The target is a HigA family addiction module antidote protein from Acidobacteriota.

Target sequence: MLFNPSHPGEVLKDYLGDMTVKEAARRLGVTRSNLSRILNGRAGISAAMSMRLAKAMPYTSPEFWLKMQLNYDLSKAQKSRQPKIKPFPARPHKELASASI

Starting nanobody, numbered sequentially along the chain: QVQLVESGGGSVQAGGSLRLSCAASGVTLSKYISGWFRQAPGKQREFVAAITRRLAIPYYADSVKGRFTITRDNAKNTMYLQMDSLKPEDTAVYYCNAARTPTLYGDADYWGQGTQVTVSS

Computed backbone of the complex, before any changes:
């Protein structure tokens, strides 16, 4: 699960089961289009949405949903080609930095 | 025929541990939101823990967070509740259940018959 996590929308679909998108959107106070995009992996779970989800399913928390989104986003980024980035250098000693000029 | 059978209940001293099992037949637990509720004498049934369908993501009531752990073994079609650091307040009949949709506290398709857990001070 860690190195190929599901999109948080798939997890939410797992929670919703047989509840229709129309009914879930109405109960969450969002548009069907917005919820559908999340469920289909076309949009992520925002902080605002995480608060709504935790209220609708009160044994979950906003952190529960946001952590899933974080893990998914990091996994996707890690699978993309990465630019080469070096660590920032240690701050040079004042005298050494002056000598380097 | 769908059957959920709890086991592993019993008596234990405060601070002790118990592991409850819920063996399912006639349904595949990984297709349901399944979990545990408990009922103490004279009280309403209360939510304890649940685990999601395929992804098996657990969630807990605040009163048991950090002390109880829900897991599921799909090969055995069985879910478990590991109960650690037990308190007298945990004394109740524990029921496992399974639901196709998110429930508002105990509206589930199937229920077990319950197992007694008693925690002595």
């Amino acid at each position: 699960m860690l190195f190929n996590p599901s999109h948080p929308g798939e997890v939410l679909k797992d929670y919703l089961g047989d509840m229709t998108v129309k009914e879930a959107a109405r109960r969450l106070g969002v548009t069907r289009s917005n919820l559908s995009r999340i469920l289909n992996g076309r949009a992520g779970i925002s902080a605002a949405m995480s608060m709504r989800l935790a209220k609708a399913m009160p044994y979950t928390s906003p952190e529960f949903w946001l952590k899933m989104q974080l893990n998914y986003d990091l996994s996707k980024a890690q699978k993309s080609r990465q630019p080469k980035i070096k660590p920032f250098p240690a701050r040079p000693h004042k005298e050494l930095a002056s000598a380097s000029i | 025929q769908v059957q959920l059978v709890e086991s592993g209940g019993g008596s234990v001293q405060a601070g002790g541990s118990l592991r409850l099992s819920c063996a399912a037949s006639g349904v595949t637990l990984s297709k349901y939101i399944s979990g545990w509720f408990r009922q103490a004498p004279g009280k309403q049934r209360e939510f304890v823990a649940a685990i999601t369908r395929r992804l098996a993501i657990p969630y807990y009531a605040d009163s048991v967070k950090g002390r109880f752990t829900i897991t599921r073994d799909n090969a055995k079609n069985t879910m478990y509740l590991q109960m650690d650091s037990l308190k007298p307040e945990d004394t109740a009949v524990y029921y496992c259940n399974a639901a196709r949709t998110p429930t508002l506290y105990g509206d589930a398709d199937y229920w077990g018959q319950g197992t007694q857990v008693t925690v002595s001070s």

All structures and binding effects here are computational predictions, and none comes from an experiment.

The first round combines I33Y, T52R, L55H and Y105M in the nanobody, and predicted affinity falls. Originally, Ile33 in CDR1 rests against target Tyr15. In CDR2, Thr52 hydrogen-bonds to target Asp14 and Leu55 lies against target Val11, while Tyr105 in CDR3 has no steady partner. Larger side chains at 33 and 52 may crowd the site, but the variant cannot be placed reliably, so the cause is uncertain.

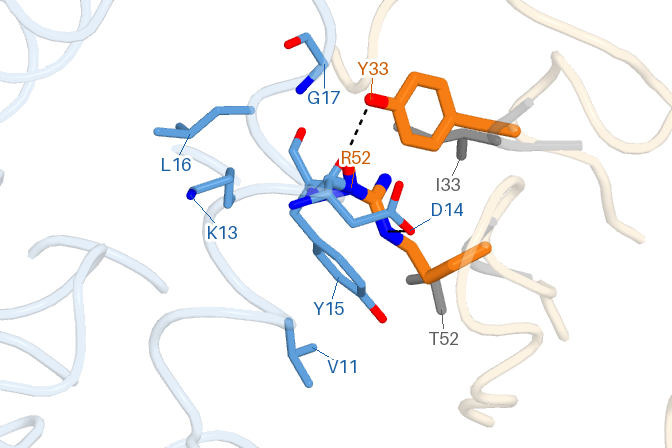
T52R and I33Y near target Asp14 and Tyr15, with old side chains in gray, new ones in orange and target residues in blue. These views use one predicted model apiece and draw its polar contacts as dashes; some don't hold up in repeat predictions, and the text doesn't count them.

With P102A in CDR3, predicted affinity stays about level. The proline ring sits against target Tyr15 and Leu16, and alanine offers less nonpolar surface. Its contacts are unresolved, leaving the tolerance unexplained. The starting design remains the running best.

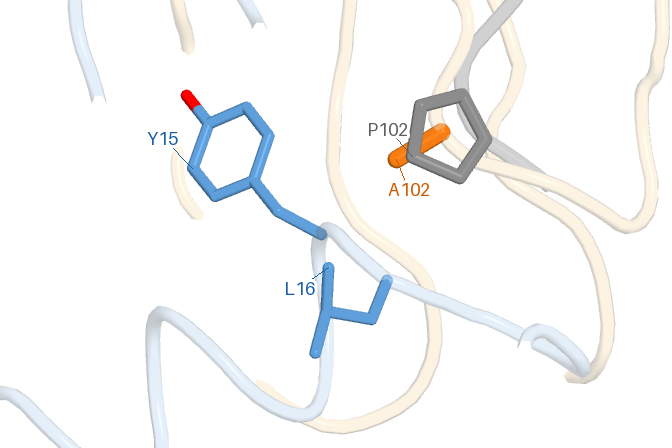
P102A beside target Tyr15 and Leu16.

R53Y in CDR2 also leaves the modelled interaction essentially unchanged and is not kept. Tyrosine gives up arginine's hydrogen bonds with target Asp14 and simply lies against Asp14 and Gly17. The pose shifts, however, and nanobody Arg54 gains a salt bridge with Asp14 and a hydrogen bond to the backbone of target Glu10, which may compensate.

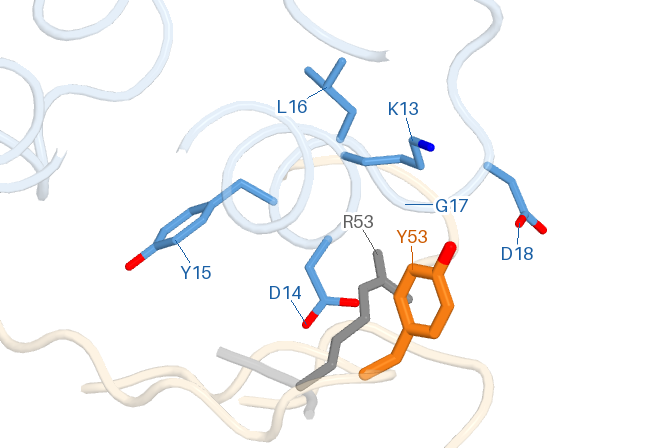
R53Y beside target Asp14 and Gly17.

Next comes P58F in CDR2, and the modelled interaction gets weaker. Nanobody Pro58 has no lasting contact with the target, and the variant's pose is uncertain, so contacts offer no explanation. Proline's rigid backbone may help shape the loop.

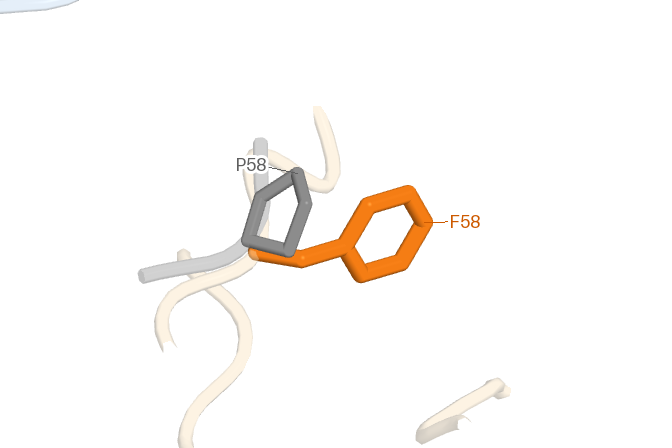
P58F, with no target residue close enough to draw.

When R54D, L55S, R100D and Y105H are made together, predicted affinity falls. Nanobody Arg54 and Arg100 form salt bridges with target Glu10 and Asp18, respectively. Aspartates would face like charges there, and serine would cover less of target Val11 than leucine does. These are plausible costs, though no dependable pose emerges to check them.

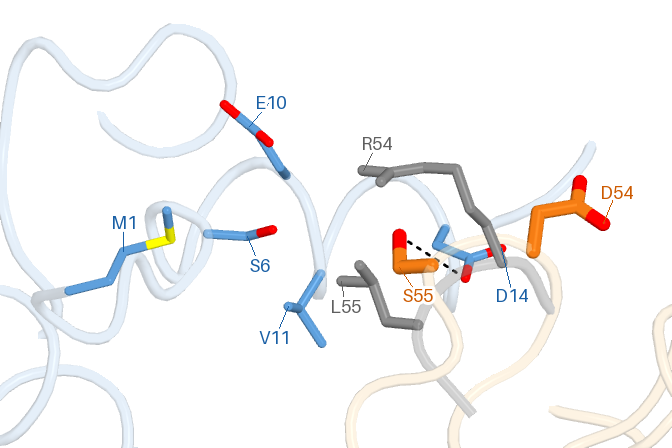
L55S and R54D near target Glu10, Val11 and Asp14.

L104D in CDR3 makes the modelled interaction much stronger and enters the running best. Neither leucine nor aspartate touches the target steadily, so direct contacts do not explain the gain. The pose shifts: nanobody Thr52 loses its hydrogen bond to target Asp14, while the backbones of Arg54 and Leu55 now bond to that residue. The aspartate may act indirectly, by changing how CDR3 sits.

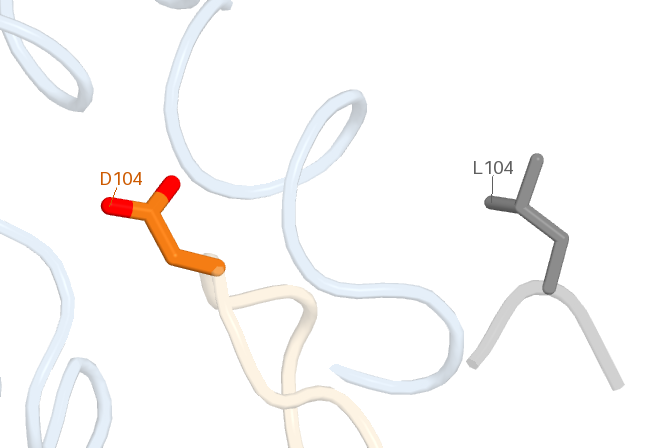
L104D, with the old binder laid onto the new pose and no target residue close enough to draw.

The combination R53K, L55R, R100H and T101L sends predicted affinity sharply down, with no trustworthy pose. In the running best, Arg53 hydrogen-bonds to the target backbone at Asp14 and Tyr15, Leu55 covers target Val11, and Arg100 pairs with target Asp18. Disturbing all of these is probably costly, although their shares cannot be separated.

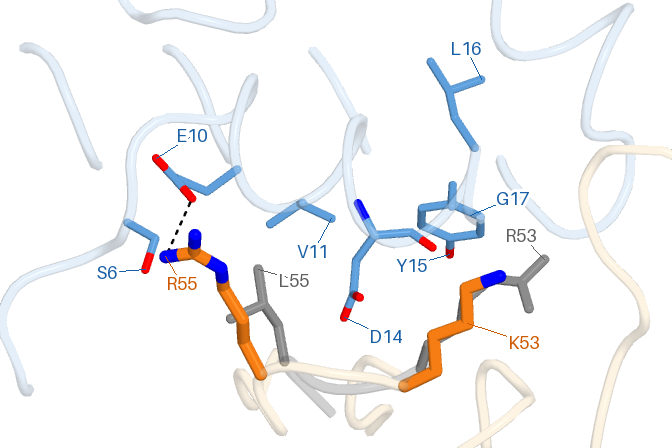
R53K and L55R near target Val11, Asp14 and Tyr15.

With T101M alone, predicted affinity rises, and the replacement is carried forward. Thr101 in CDR3 has no steady partner in the current pose, whereas methionine reaches target Met19, and neighboring Pro102 gains contact with target Leu16. A long, flexible, nonpolar side chain seems well suited to this hydrophobic patch.

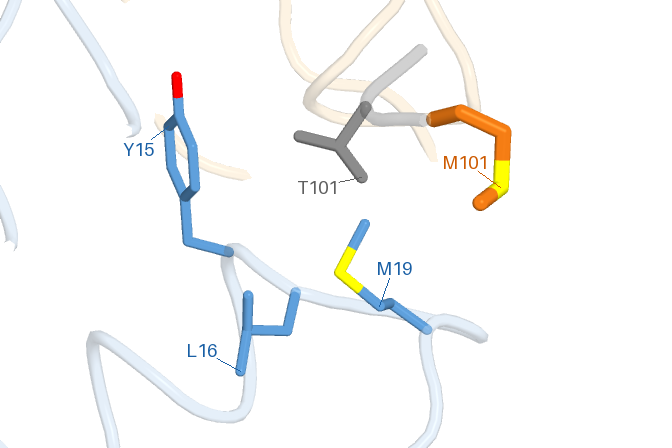
T101M near target Tyr15, Leu16 and Met19.

Y59W in the nanobody's CDR2 leaves predicted affinity about where it was. Both rings nestle against target Tyr15, Tyr59, Thr60 and Phe64. Tryptophan trades a hydrogen bond to target Tyr15 for one to the backbone of target Tyr59, apparently an even exchange. The running best keeps its tyrosine.

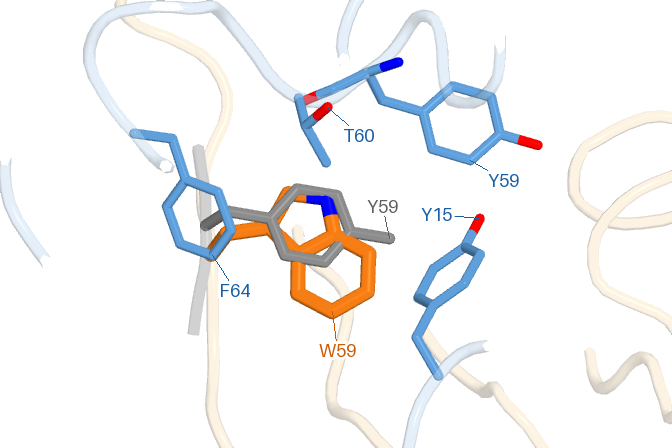
Nanobody Y59W among target Tyr15, Tyr59, Thr60 and Phe64.

After R54L, I57Q, Y59K and G106Q, the modelled interaction gets far weaker. The set removes Arg54's salt bridge to target Glu10 and puts polar side chains where nanobody Ile57 and Tyr59 meet target Phe64 and its neighbors. Burying a lysine in that aromatic patch would be expensive, but with the pose unresolved, no single replacement can be blamed.

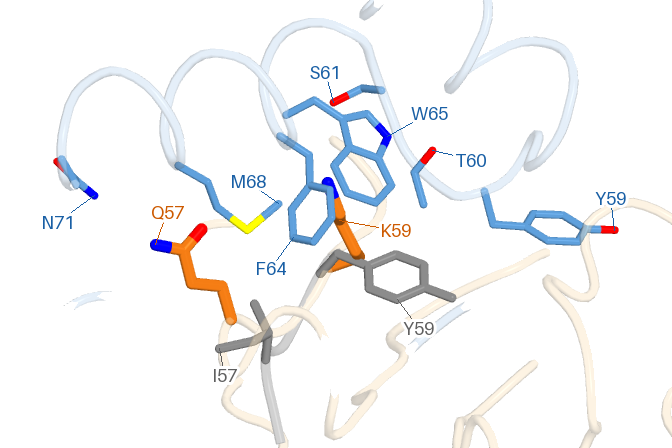
Y59K and I57Q near target Tyr59, Thr60 and Phe64, with the variant laid onto the earlier design's pose.

The next round brings A56L, Y59W, Y105P and G106Q, and predicted affinity rises. All four join the running best. Leu56 grazes target Asp14, and Trp59 extends its packing to target Met57. In CDR3, Pro105 keeps the old tyrosine's contact with target Tyr59 and adds target Pro58, while Gln106 hydrogen-bonds to that same Tyr59, which glycine only brushed. Nanobody Arg54 loses its salt bridge to target Glu10. Since Y59W alone was neutral, the gain probably involves the other replacements or their combination.

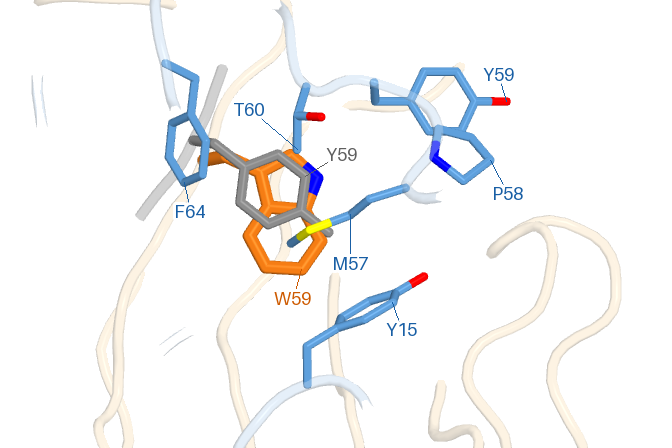
Nanobody Y59W near target Tyr15, Met57, Tyr59 and Phe64.

R53Y is tried again on this design, and predicted affinity falls steeply, leaving no reliable pose. Arg53 now bonds to the target backbone at Tyr15 as well as Asp14, so the current arrangement may depend on it more than the starting one did. A replacement that is neutral in one background can be costly in another.

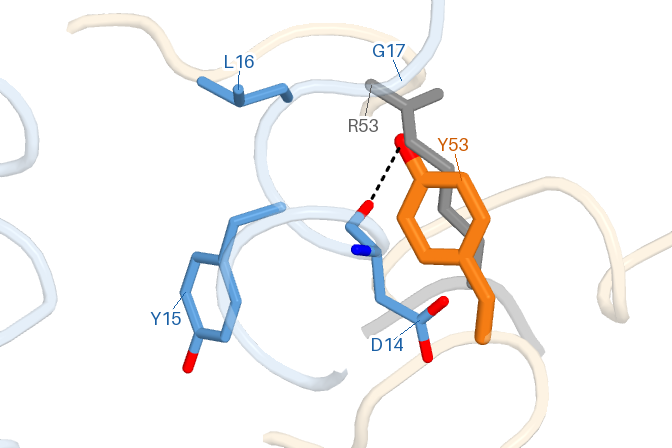
R53Y near target Asp14, Tyr15 and Gly17.

With R53K, the modelled interaction also gets much weaker, and the binder's placement is uncertain. Lysine preserves the positive charge, so charge alone appears insufficient. Arginine's flat guanidinium group can donate hydrogen bonds to neighboring backbone carbonyls in a geometry that lysine probably cannot match.

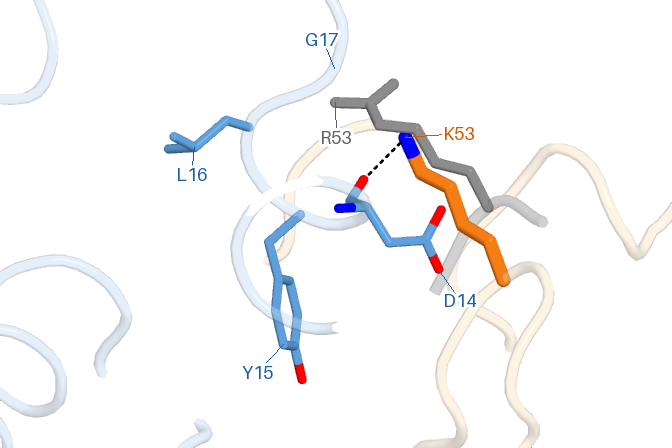
R53K near target Asp14, Tyr15 and Gly17.

Together, T52V, L55F, P58I and D104W cause a large fall in predicted affinity. In the running best, Thr52 once again hydrogen-bonds to target Asp14, and valine has a similar shape but no hydroxyl. The set also enlarges Leu55 beside target Val11 and alters Pro58 and Asp104, which only skim the target. No clear pose is available to distinguish these effects.

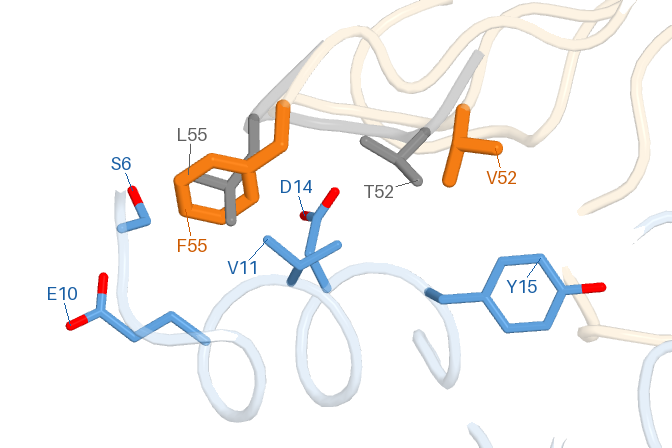
L55F and T52V near target Val11 and Asp14.

The modelled interaction gets far weaker under T52H, R53I, L55N and P102M. Nanobody residues 52, 53 and 55 all engage target Asp14, and Pro102 fits against target Tyr15, Leu16 and Met19. The new contacts cannot be established, but isoleucine's side chain cannot supply arginine's hydrogen bonds, which is one likely cost.

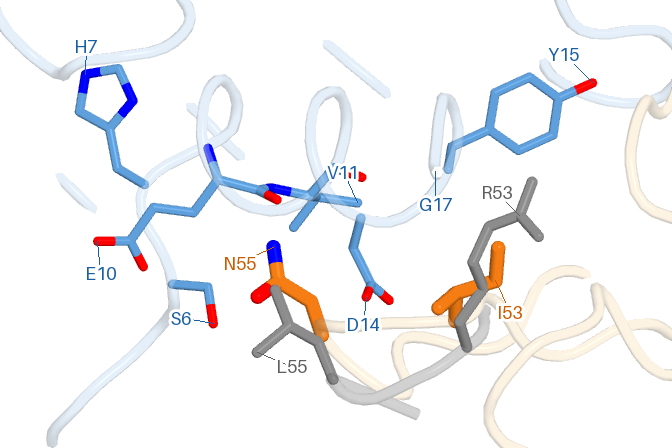
L55N and R53I near target Val11, Asp14 and Tyr15, with the variant laid onto the earlier design's pose.

T52F on its own makes predicted affinity fall sharply. The ring touches target Val11, Asp14, Tyr15 and Phe64, but threonine's hydrogen bond to Asp14 disappears, as does the one from the nanobody's Leu55 backbone. Extra packing seems a poor substitute for satisfying the target's carboxylate.

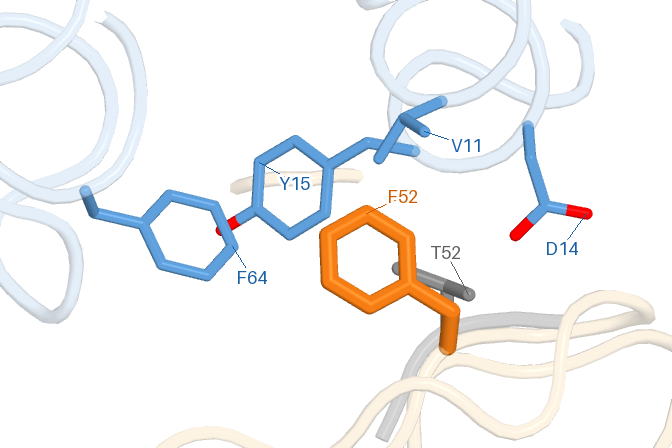
T52F among target Val11, Asp14, Tyr15 and Phe64.

With I33L, T52V, L55I and P102A, the modelled interaction gets much weaker, and no convincing pose forms. These modest changes alter the packing against target Tyr15, Val11 and Leu16 all at once, and again remove the hydroxyl that meets target Asp14. Small losses may add up, though none is isolated here.

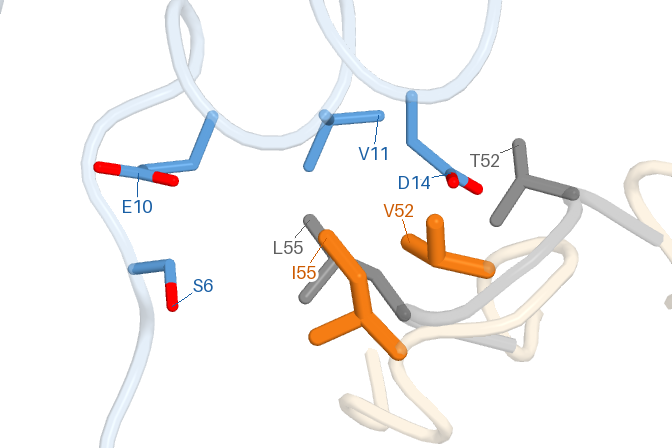
L55I and T52V near target Glu10, Val11 and Asp14.

R100Y in CDR3 brings a steep fall in predicted affinity. Tyrosine lies against target Asp18 and hydrogen-bonds to its side chain and backbone, but the salt bridge is gone. Nanobody Met101 gains contact with target Tyr15 and Leu16, while Pro102 loses target Met19. Neutral hydrogen bonds apparently do not make up for the charge pair.

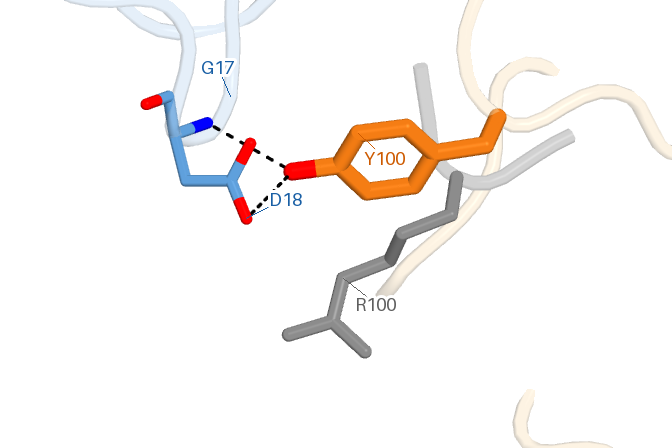
R100Y beside target Gly17 and Asp18.

The best design overall carries A56L, Y59W, T101M, L104D, Y105P and G106Q. Its interface is modelled with confidence, and its predicted affinity is far above that of the starting nanobody.

Final sequence: QVQLVESGGGSVQAGGSLRLSCAASGVTLSKYISGWFRQAPGKQREFVAAITRRLLIPWYADSVKGRFTITRDNAKNTMYLQMDSLKPEDTAVYYCNAARMPTDPQDADYWGQGTQVTVSS

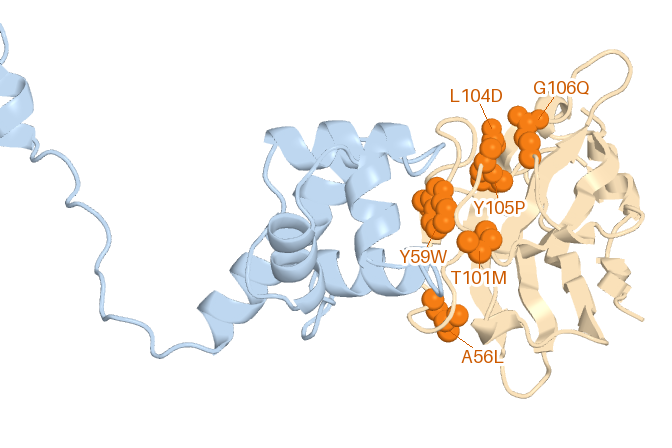
The whole final complex, with the target in pale blue, the binder in pale orange and side chains that differ from the start as orange spheres.

Against this target, the predictions favor a binder that surrounds Asp14 with hydrogen bonds, supplied here by a small hydroxyl side chain at nanobody position 52 and the backbone of residues 53 to 55. They favor arginine at 53 for the target backbone and at 100 for target Asp18, whereas the salt bridge to target Glu10 appears dispensable.

Nonpolar contacts complete the modelled interface. Nanobody Leu55 and Ile57 cover target Val11, Ile33 and Pro102 meet target Tyr15, and methionine at 101 reaches target Met19. Either tyrosine or tryptophan at nanobody position 59 suits the patch around target Tyr15 and Phe64. Framework Phe37 and Phe47 join Pro105 and Gln106 around target Tyr59. Aspartate is favored over leucine at 104, despite hardly touching the target.

The predictions argue against a bulky nonpolar ring at 52, lysine or tyrosine at 53 in the final pose, and losing the positive charge at 100. Additional packing is expected to help most when it leaves the polar contacts to target Asp14 and Asp18 intact.